Designing a minibinder for a Parcubacteria sigma-70 region 2 protein

Target sequence: MSSFDENNISERKLVREAAVNQTARQQLRKELLPYVVRATKEFMQSRDISKHRERELVEVGMASFNRIFNIYLKNSGDRDDEEGHFYAYYIWWMRQAIVAYLK

Starting binder sequence: MSEEVREQLESMEDVIREARKLGAPPSDIEIGEALLEKMREVVESGKYSEEELLDLLEKANSDLAFKFGKVFLRRQ

Modelled complex:
């Protein structure tokens, strides 16, 4: 319980560092992956999609990471009050990508 | 209209519909649907190049991502 505040601060710092540092950007991508996996599983359950396709759809959801992060930076403005905002923001794009892929 | 633009509009509609099923506030859904309707009108106007349309769609999707992302994340 006491480490949650430190993790949130670290995540905000990581997002800021990822804007100018490729190592930090790769770390951000790595930390995003569990959220994408979980959200993809929920998407698949809601649509009764065979679990054999999980890896395929996770890859679709992660394929545009750099593009989406750059869009986030361009459009986030001076939002200083929402931690973890990028991960929630990403899940929208992930769902859209998977929907388009399965079309 | 390009197939990419059409596919983005269809995907936006699908994900907004899913946000409604997951319990997004009705007022947020109305705002999202109004934005989607505006984008359809912009596309159908014939006033914009494909590059301009994709840029406008990028901004519209970004607005929706800020508005609806939490709904999908909270189900973890």
């Amino acid at each position: 319980m006491s480490s949650f505040d430190e993790n949130n601060i670290s995540e905000r710092k990581l997002v800021r560092e990822a804007a100018v540092n490729q190592t930090a950007r790769q770390q951000l991508r790595k930390e995003l992956l569990p959220y994408v996996v979980r959200a993809t599983k929920e998407f698949m359950q809601s649509r009764d999609i065979s679990k054999h396709r999980e890896r395929e759809l996770v890859e679709v959801g992660m394929a545009s990471f750099n593009r989406i992060f750059n869009i986030y930076l361009k459009n986030s403005g001076d939002r200083d009050d929402e931690e973890g905002h990028f991960y929630a923001y990403y899940i929208w794009w992930m769902r859209q990508a998977i929907v388009a892929y399965l079309k | 209209m390009s197939e990419e633009v059409r596919e983005q509009l269809e995907s936006m509609e699908d994900v907004i519909r899913e946000a409604r099923k997951l319990g997004a506030p009705p007022s947020d859904i109305e705002i999202g649907e109004a934005l989607l309707e505006k984008m359809r009108e912009v596309v159908e106007s014939g006033k914009y190049s494909e590059e301009e349309l994709l840029d406008l769609l990028e901004k519209a999707n970004s607005d929706l991502a800020f508005k609806f992302g939490k709904v999908f994340l909270r189900r973890q």

The target is an RNA polymerase sigma-70 region 2 domain-containing protein from the Parcubacteria group, possibly just one domain of it. The site is mostly helical, with aromatic target residues Y89, W92 and W93 among polar neighbours such as K74, N75 and Q96. The 76-residue binder meets it mainly through helix 3, helped by helix 1.

All structures and binding outcomes here are computed predictions, not measurements. Each candidate is made from the baseline, the best design so far, and compared with it.

1. Would the F66N variant bind the target less well than the baseline? Prediction: Yes, less well. On binder helix 3, F66 rests against target Y72, N75, S76 and Y89. Asparagine still touches Y89 and hydrogen-bonds to target S76 and H85, but these bonds apparently cannot replace the ring's nonpolar packing.

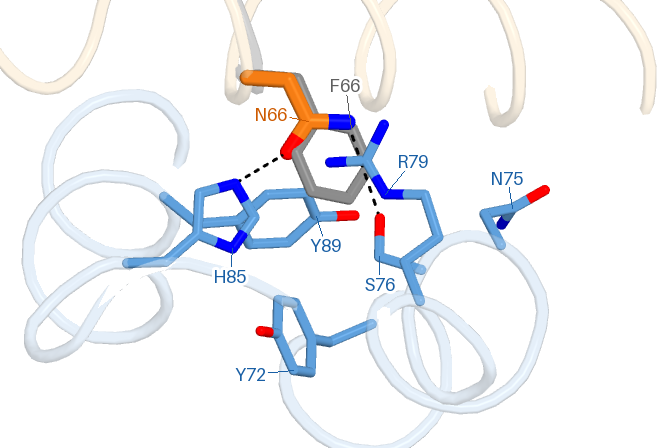
F66N near target Y72, S76, H85 and Y89, with the old side chain gray, the new one orange and target residues blue. These views use one predicted model apiece and draw its polar contacts as dashes; the discussion ignores those that don't recur across predictions.

2. What is the effect of F68M on binding? Prediction: Neutral. Flexible methionine lies against target W92, as phenylalanine does, suggesting that this helix 3 contact does not need a ring. The baseline keeps F68.

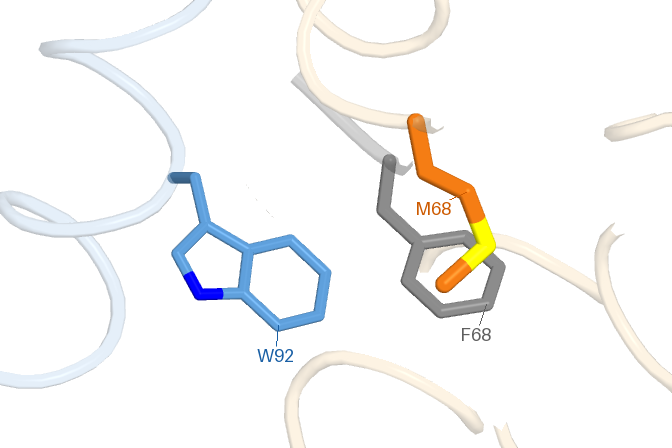
F68M beside target W92.

3. Is S11G/F66N likely to gain or lose affinity? Prediction: Likely to lose a great deal. Binder N66 again trades broad packing for hydrogen bonding, here to target S76. On helix 1, glycine nearly loses serine's contact with target Q96. Since F66N alone costs less, S11G probably adds harm, perhaps also by loosening its helix.

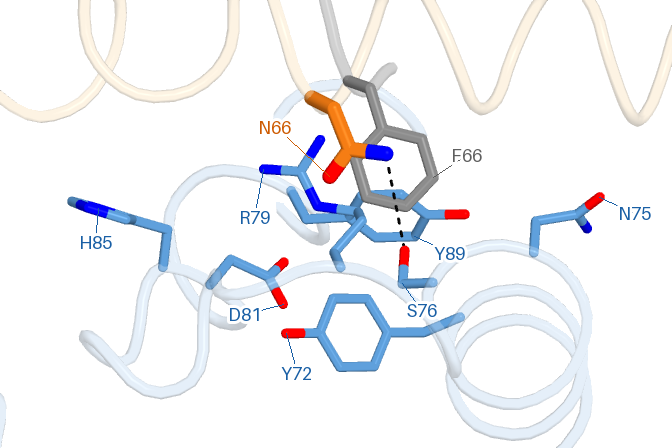
F66N among target S76, R79 and Y89.

4. Would A65T bind less well than the baseline? Prediction: Yes, far less well. A65 on helix 3 nestles against target Y89 and W92. With threonine, the binder cannot be placed reliably, so the new contacts are unknown. A branched, polar side chain may not fit between those rings.

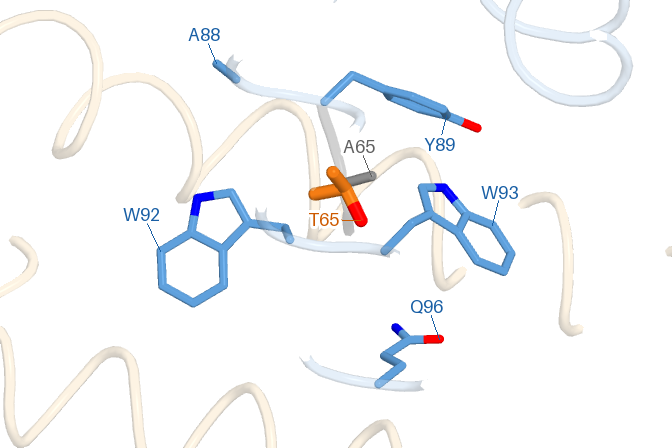
A65T with target Y89, W92 and W93.

5. What effect does K70D have on binding? Prediction: Neutral. Lysine on helix 3 only grazes target E82 and A88, and aspartate only grazes target H85 and A88. Such light contact may explain why reversing the charge matters little. The change is not kept.

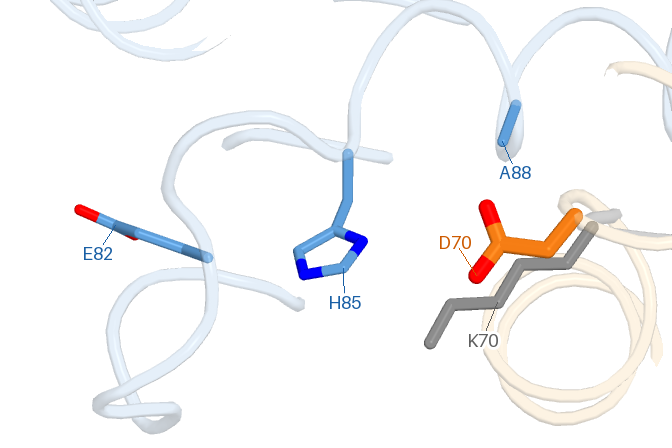
K70D near target E82, H85 and A88.

6. Is F66L likely to gain or lose affinity? Prediction: Likely neither; affinity probably holds. Leucine keeps the packing against target S76 and Y89, though not Y72 and N75. Set beside F66N, this suggests that nonpolar bulk matters more than aromaticity. F66 stays in the baseline.

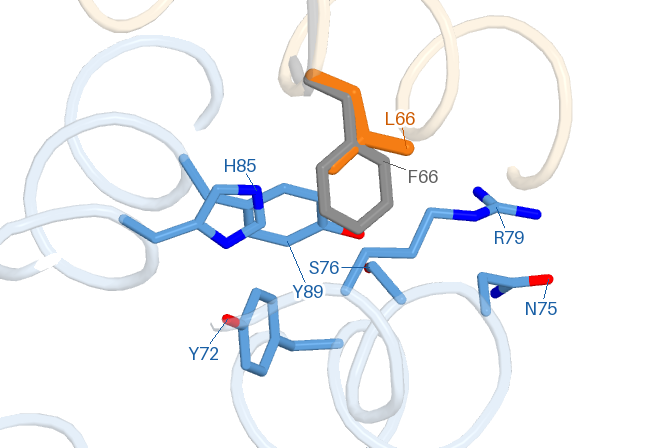
F66L among target Y72, N75, S76 and Y89.

7. Would F68L bind less well than the baseline? Prediction: No, it would bind better. Both side chains lean on target W92, so the contacts alone do not explain the gain; compact leucine may fit the ring better in this setting. F68L is carried forward as the new baseline.

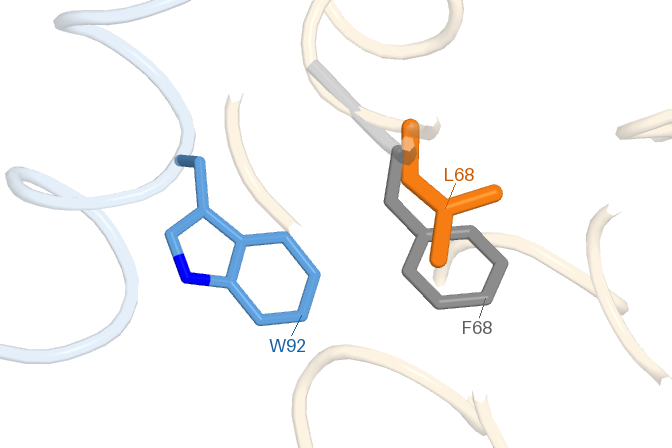
F68L beside target W92.

8. What is the effect of S62T/A65L on binding? Prediction: Strongly negative. On helix 3, T62 preserves serine's hydrogen bond to target Y89, while L65 reaches target W93 as well as Y89 and W92. The binder shifts: helix 1 gains contacts with W92 but loses others with target Q96 and V99, and a salt bridge to target R47. Crowding by leucine is plausible given A65T, though neither change is tested alone.

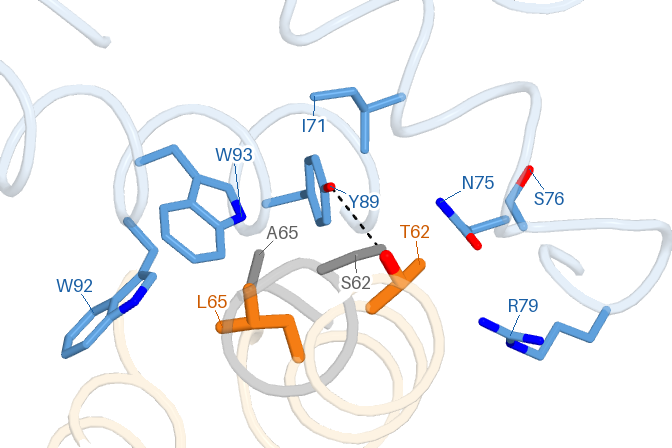
S62T/A65L with target N75, Y89, W92 and W93.

9. Is S62G/A65M likely to gain or lose affinity? Prediction: Likely to lose heavily. No dependable binding arrangement emerges. Glycine removes the hydroxyl that bonds to target Y89, and methionine puts a long chain where alanine meets target Y89 and W92. Either change could be responsible.

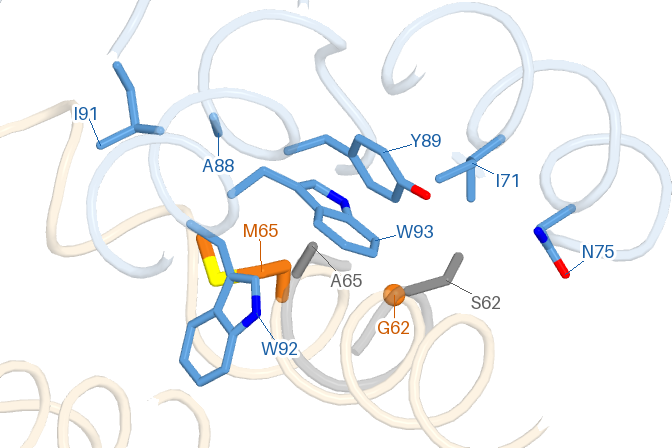
S62G/A65M laid onto the baseline's pose, near target N75, Y89 and W92.

10. Would E58Q bind less well than the baseline? Prediction: Yes, less well. E58 on helix 3 touches target I71 and forms a salt bridge with target K74. Glutamine, similar in size but uncharged, keeps only the I71 contact, which points to the charge as useful. Binder I16 also loses contact with target W92.

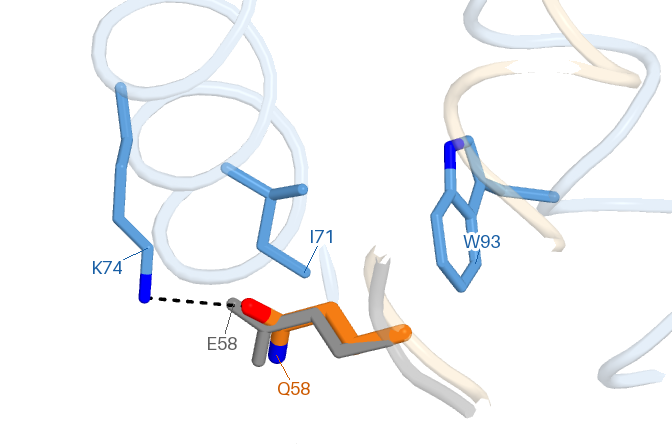
E58Q with target I71, K74 and W93.

11. What does E58N/F66R do to binding? Prediction: The effect is strongly negative. Binder N58 touches target W93, giving up target I71 and the K74 salt bridge. Binder R66 merely brushes target S76 and E82, abandoning the ring's broad packing. Both losses probably contribute, given the single changes at these positions.

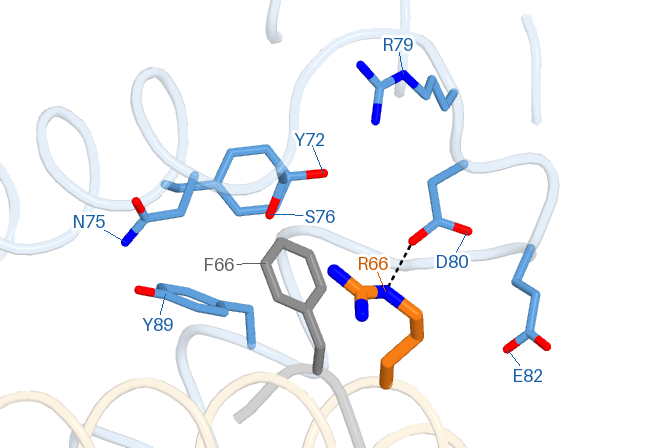
F66R near target Y72, S76, E82 and Y89.

12. Is V15S/K70P likely to gain or lose affinity? Prediction: Likely to gain. On helix 1, valine lies against target W92, R95 and Q96; serine keeps the W92 contact and offers a hydroxyl that hydrogen-bonds to Q96. Proline rests on target A88, whereas this baseline's K70 forms a salt bridge with target E83. Elsewhere, binder Q76 gains contact with target R38, while losses include binder N61's backbone hydrogen bond to W92. Neither change can be credited alone, and both join F68L in the baseline.

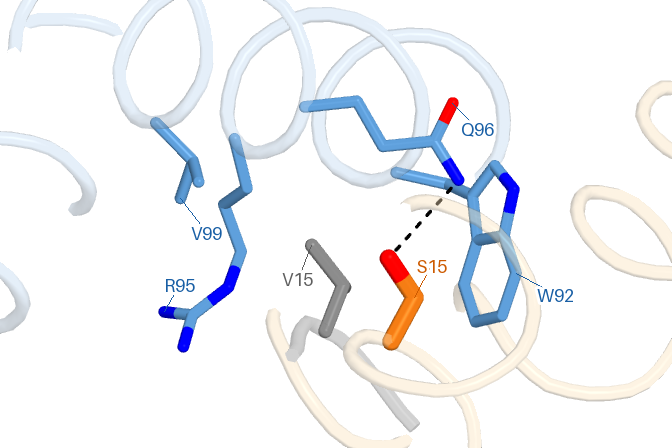
V15S among target W92, R95, Q96 and V99.

13. Would S11T bind less well than the baseline? Prediction: No, about as well. Threonine touches target Q96 as serine does, so its extra methyl seems tolerated. Binder E10 loses its salt bridge to target K103, and binder Q76 leaves target R38 as like-charged binder R75 approaches it, with no evident net cost. S11 stays.

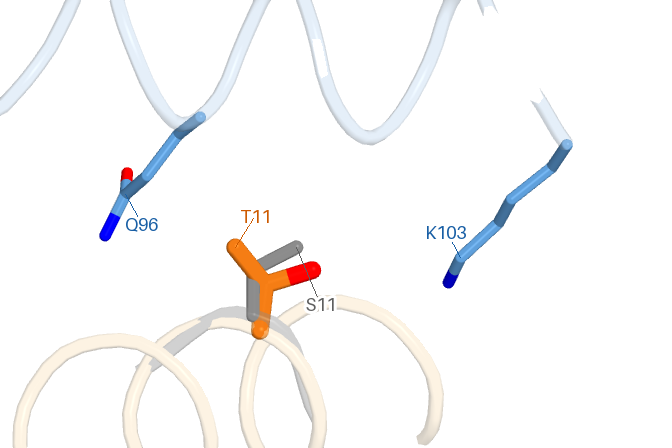
S11T near target Q96 and K103.

14. What is the effect of K59T/L68W on binding? Prediction: Strongly negative. On helix 3, K59 lies against target N75, but the shorter threonine finds no steady partner. Binder W68 still meets target W92, as leucine does. Lost packing or excess bulk could explain the drop, and this pair cannot separate them.

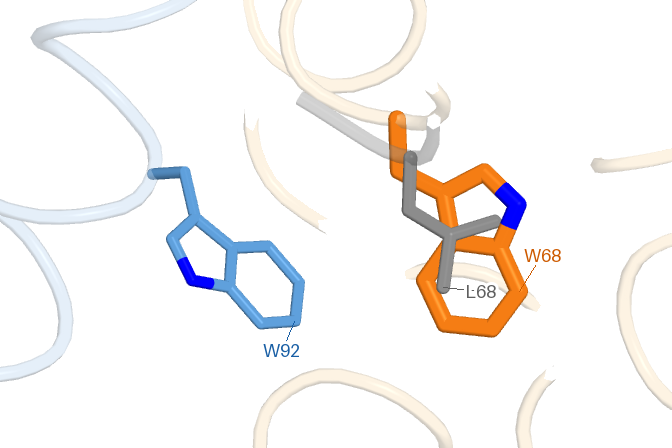
L68W beside target W92.

15. Is K59N/G69L likely to gain or lose affinity? Prediction: Likely to lose a great deal. The complex is too uncertain for its contacts to be read. In the baseline, binder K59 touches target N75, and G69 on helix 3 skims target A88 and W92. Leucine may obstruct that close approach, although replacing lysine may also matter.

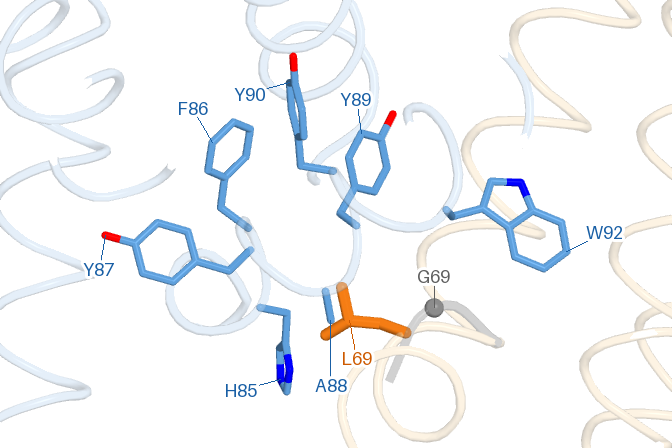
G69L laid onto the baseline's pose, near target A88, Y89 and W92.

16. Would S15Q bind less well than the baseline? Prediction: No, about as well. Glutamine exchanges serine's hydrogen bond to target Q96 for bonds to target R95 and the W92 backbone, while binder S11 picks up a bond to Q96. Restraining a longer side chain may offset the added bonding. S15 stays.

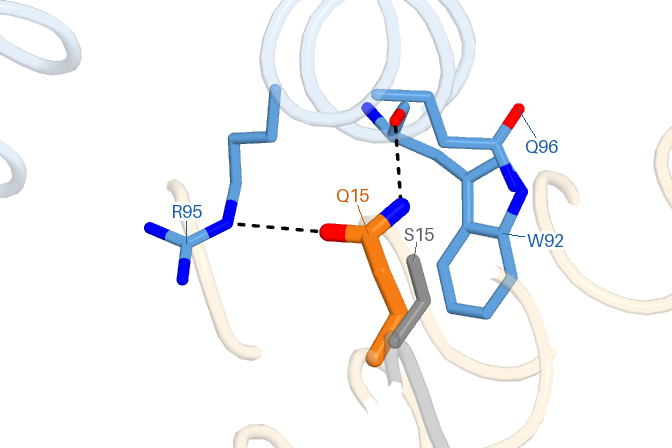
S15Q with target W92, R95 and Q96.

17. What effect does S62I/L64M have on binding? Prediction: Strongly negative. Isoleucine still touches target N75 and Y89 but lacks serine's hydrogen bond to Y89. Nearby on helix 3, methionine retains leucine's contact with target W92. Binder E58 loses its salt bridge to target K74, and binder F66 parts from N75, although helix 1 gains polar contacts. The bulkier, nonpolar I62 is a plausible cause, but it is not tested alone.

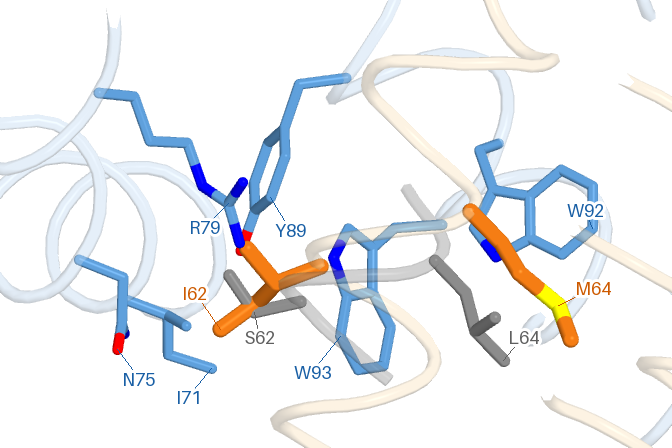
S62I/L64M among target N75, Y89 and W92.

18. Is E10D/G69E likely to gain or lose affinity? Prediction: Likely to lose. On helix 1, the shorter aspartate drops the salt bridge to target K103. Binder E69 presses against target A88 and Y89, where glycine makes little contact, and binder P70 loses A88. Since S11T loses the same bridge without evident cost, E69 may be the greater burden, though that is an inference.

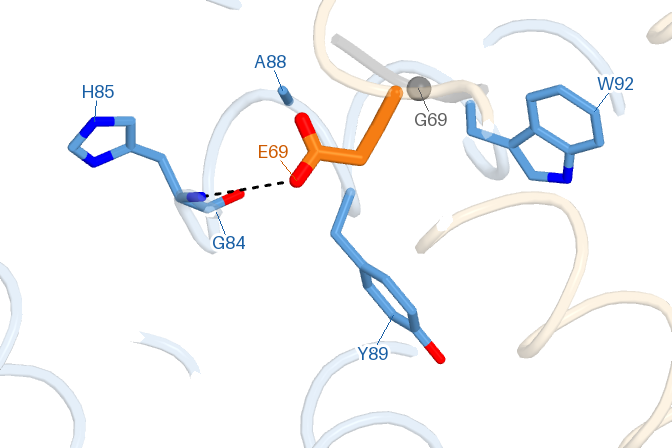
G69E near target A88, Y89 and W92.

19. Would L68F bind less well than the baseline? Prediction: No, about as well. Either side chain rests on target W92. Binder N61 regains its backbone hydrogen bond to W92, and binder S11 replaces it in bonding to target Q96. Leucine's earlier advantage thus seems to depend on the surrounding sequence. L68 stays.

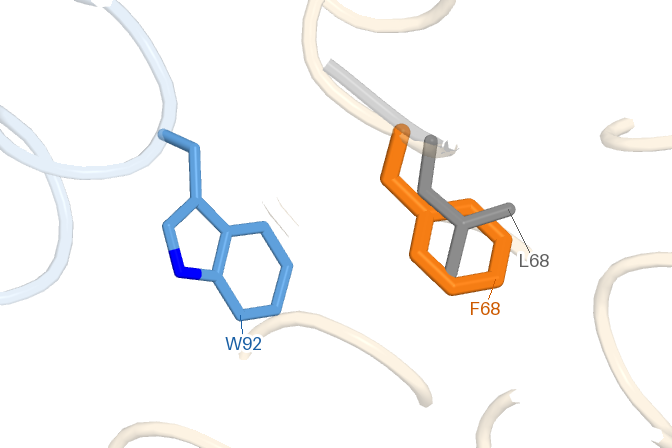
L68F beside target W92.

The best design overall is candidate 12, carrying V15S/F68L/K70P. It is predicted to bind better than the start, with a confidently modelled interface.

Final binder sequence: MSEEVREQLESMEDSIREARKLGAPPSDIEIGEALLEKMREVVESGKYSEEELLDLLEKANSDLAFKLGPVFLRRQ

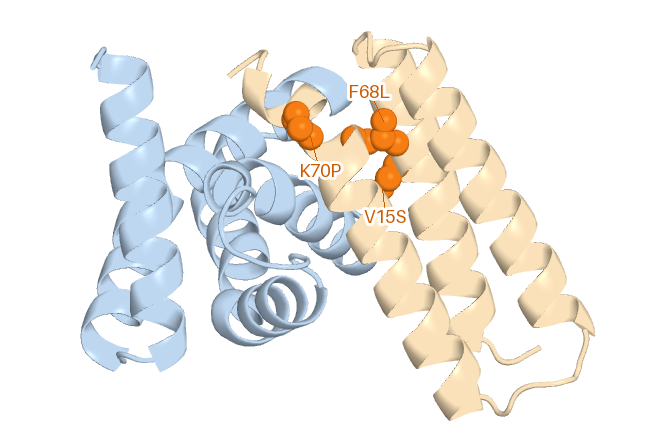
The final complex, with the target pale blue, the binder pale orange and the V15S/F68L/K70P side chains as orange spheres.

The predictions favor a binder whose helix 3 covers target Y89 and W92 with closely fitted side chains: small alanine at 65, phenylalanine or leucine at 66, and leucine at 68, where phenylalanine does as well in the final setting. Binder N61, L64, F72 and L73 also line the interface, but their individual needs are untested.

Around this core, the predictions favor a negative charge at binder 58 for target K74 and serine or threonine at binder 11 beside target Q96. Serine or glutamine suits binder 15 alongside P70. Paired changes suggest, less firmly, keeping binder K59, G69 and S62, whose hydroxyl bonds to target Y89. The binder changes to avoid, on these predictions, are added bulk at 65 and probably 69, asparagine or arginine at 66, glycine at 11 and loss of the charge at 58.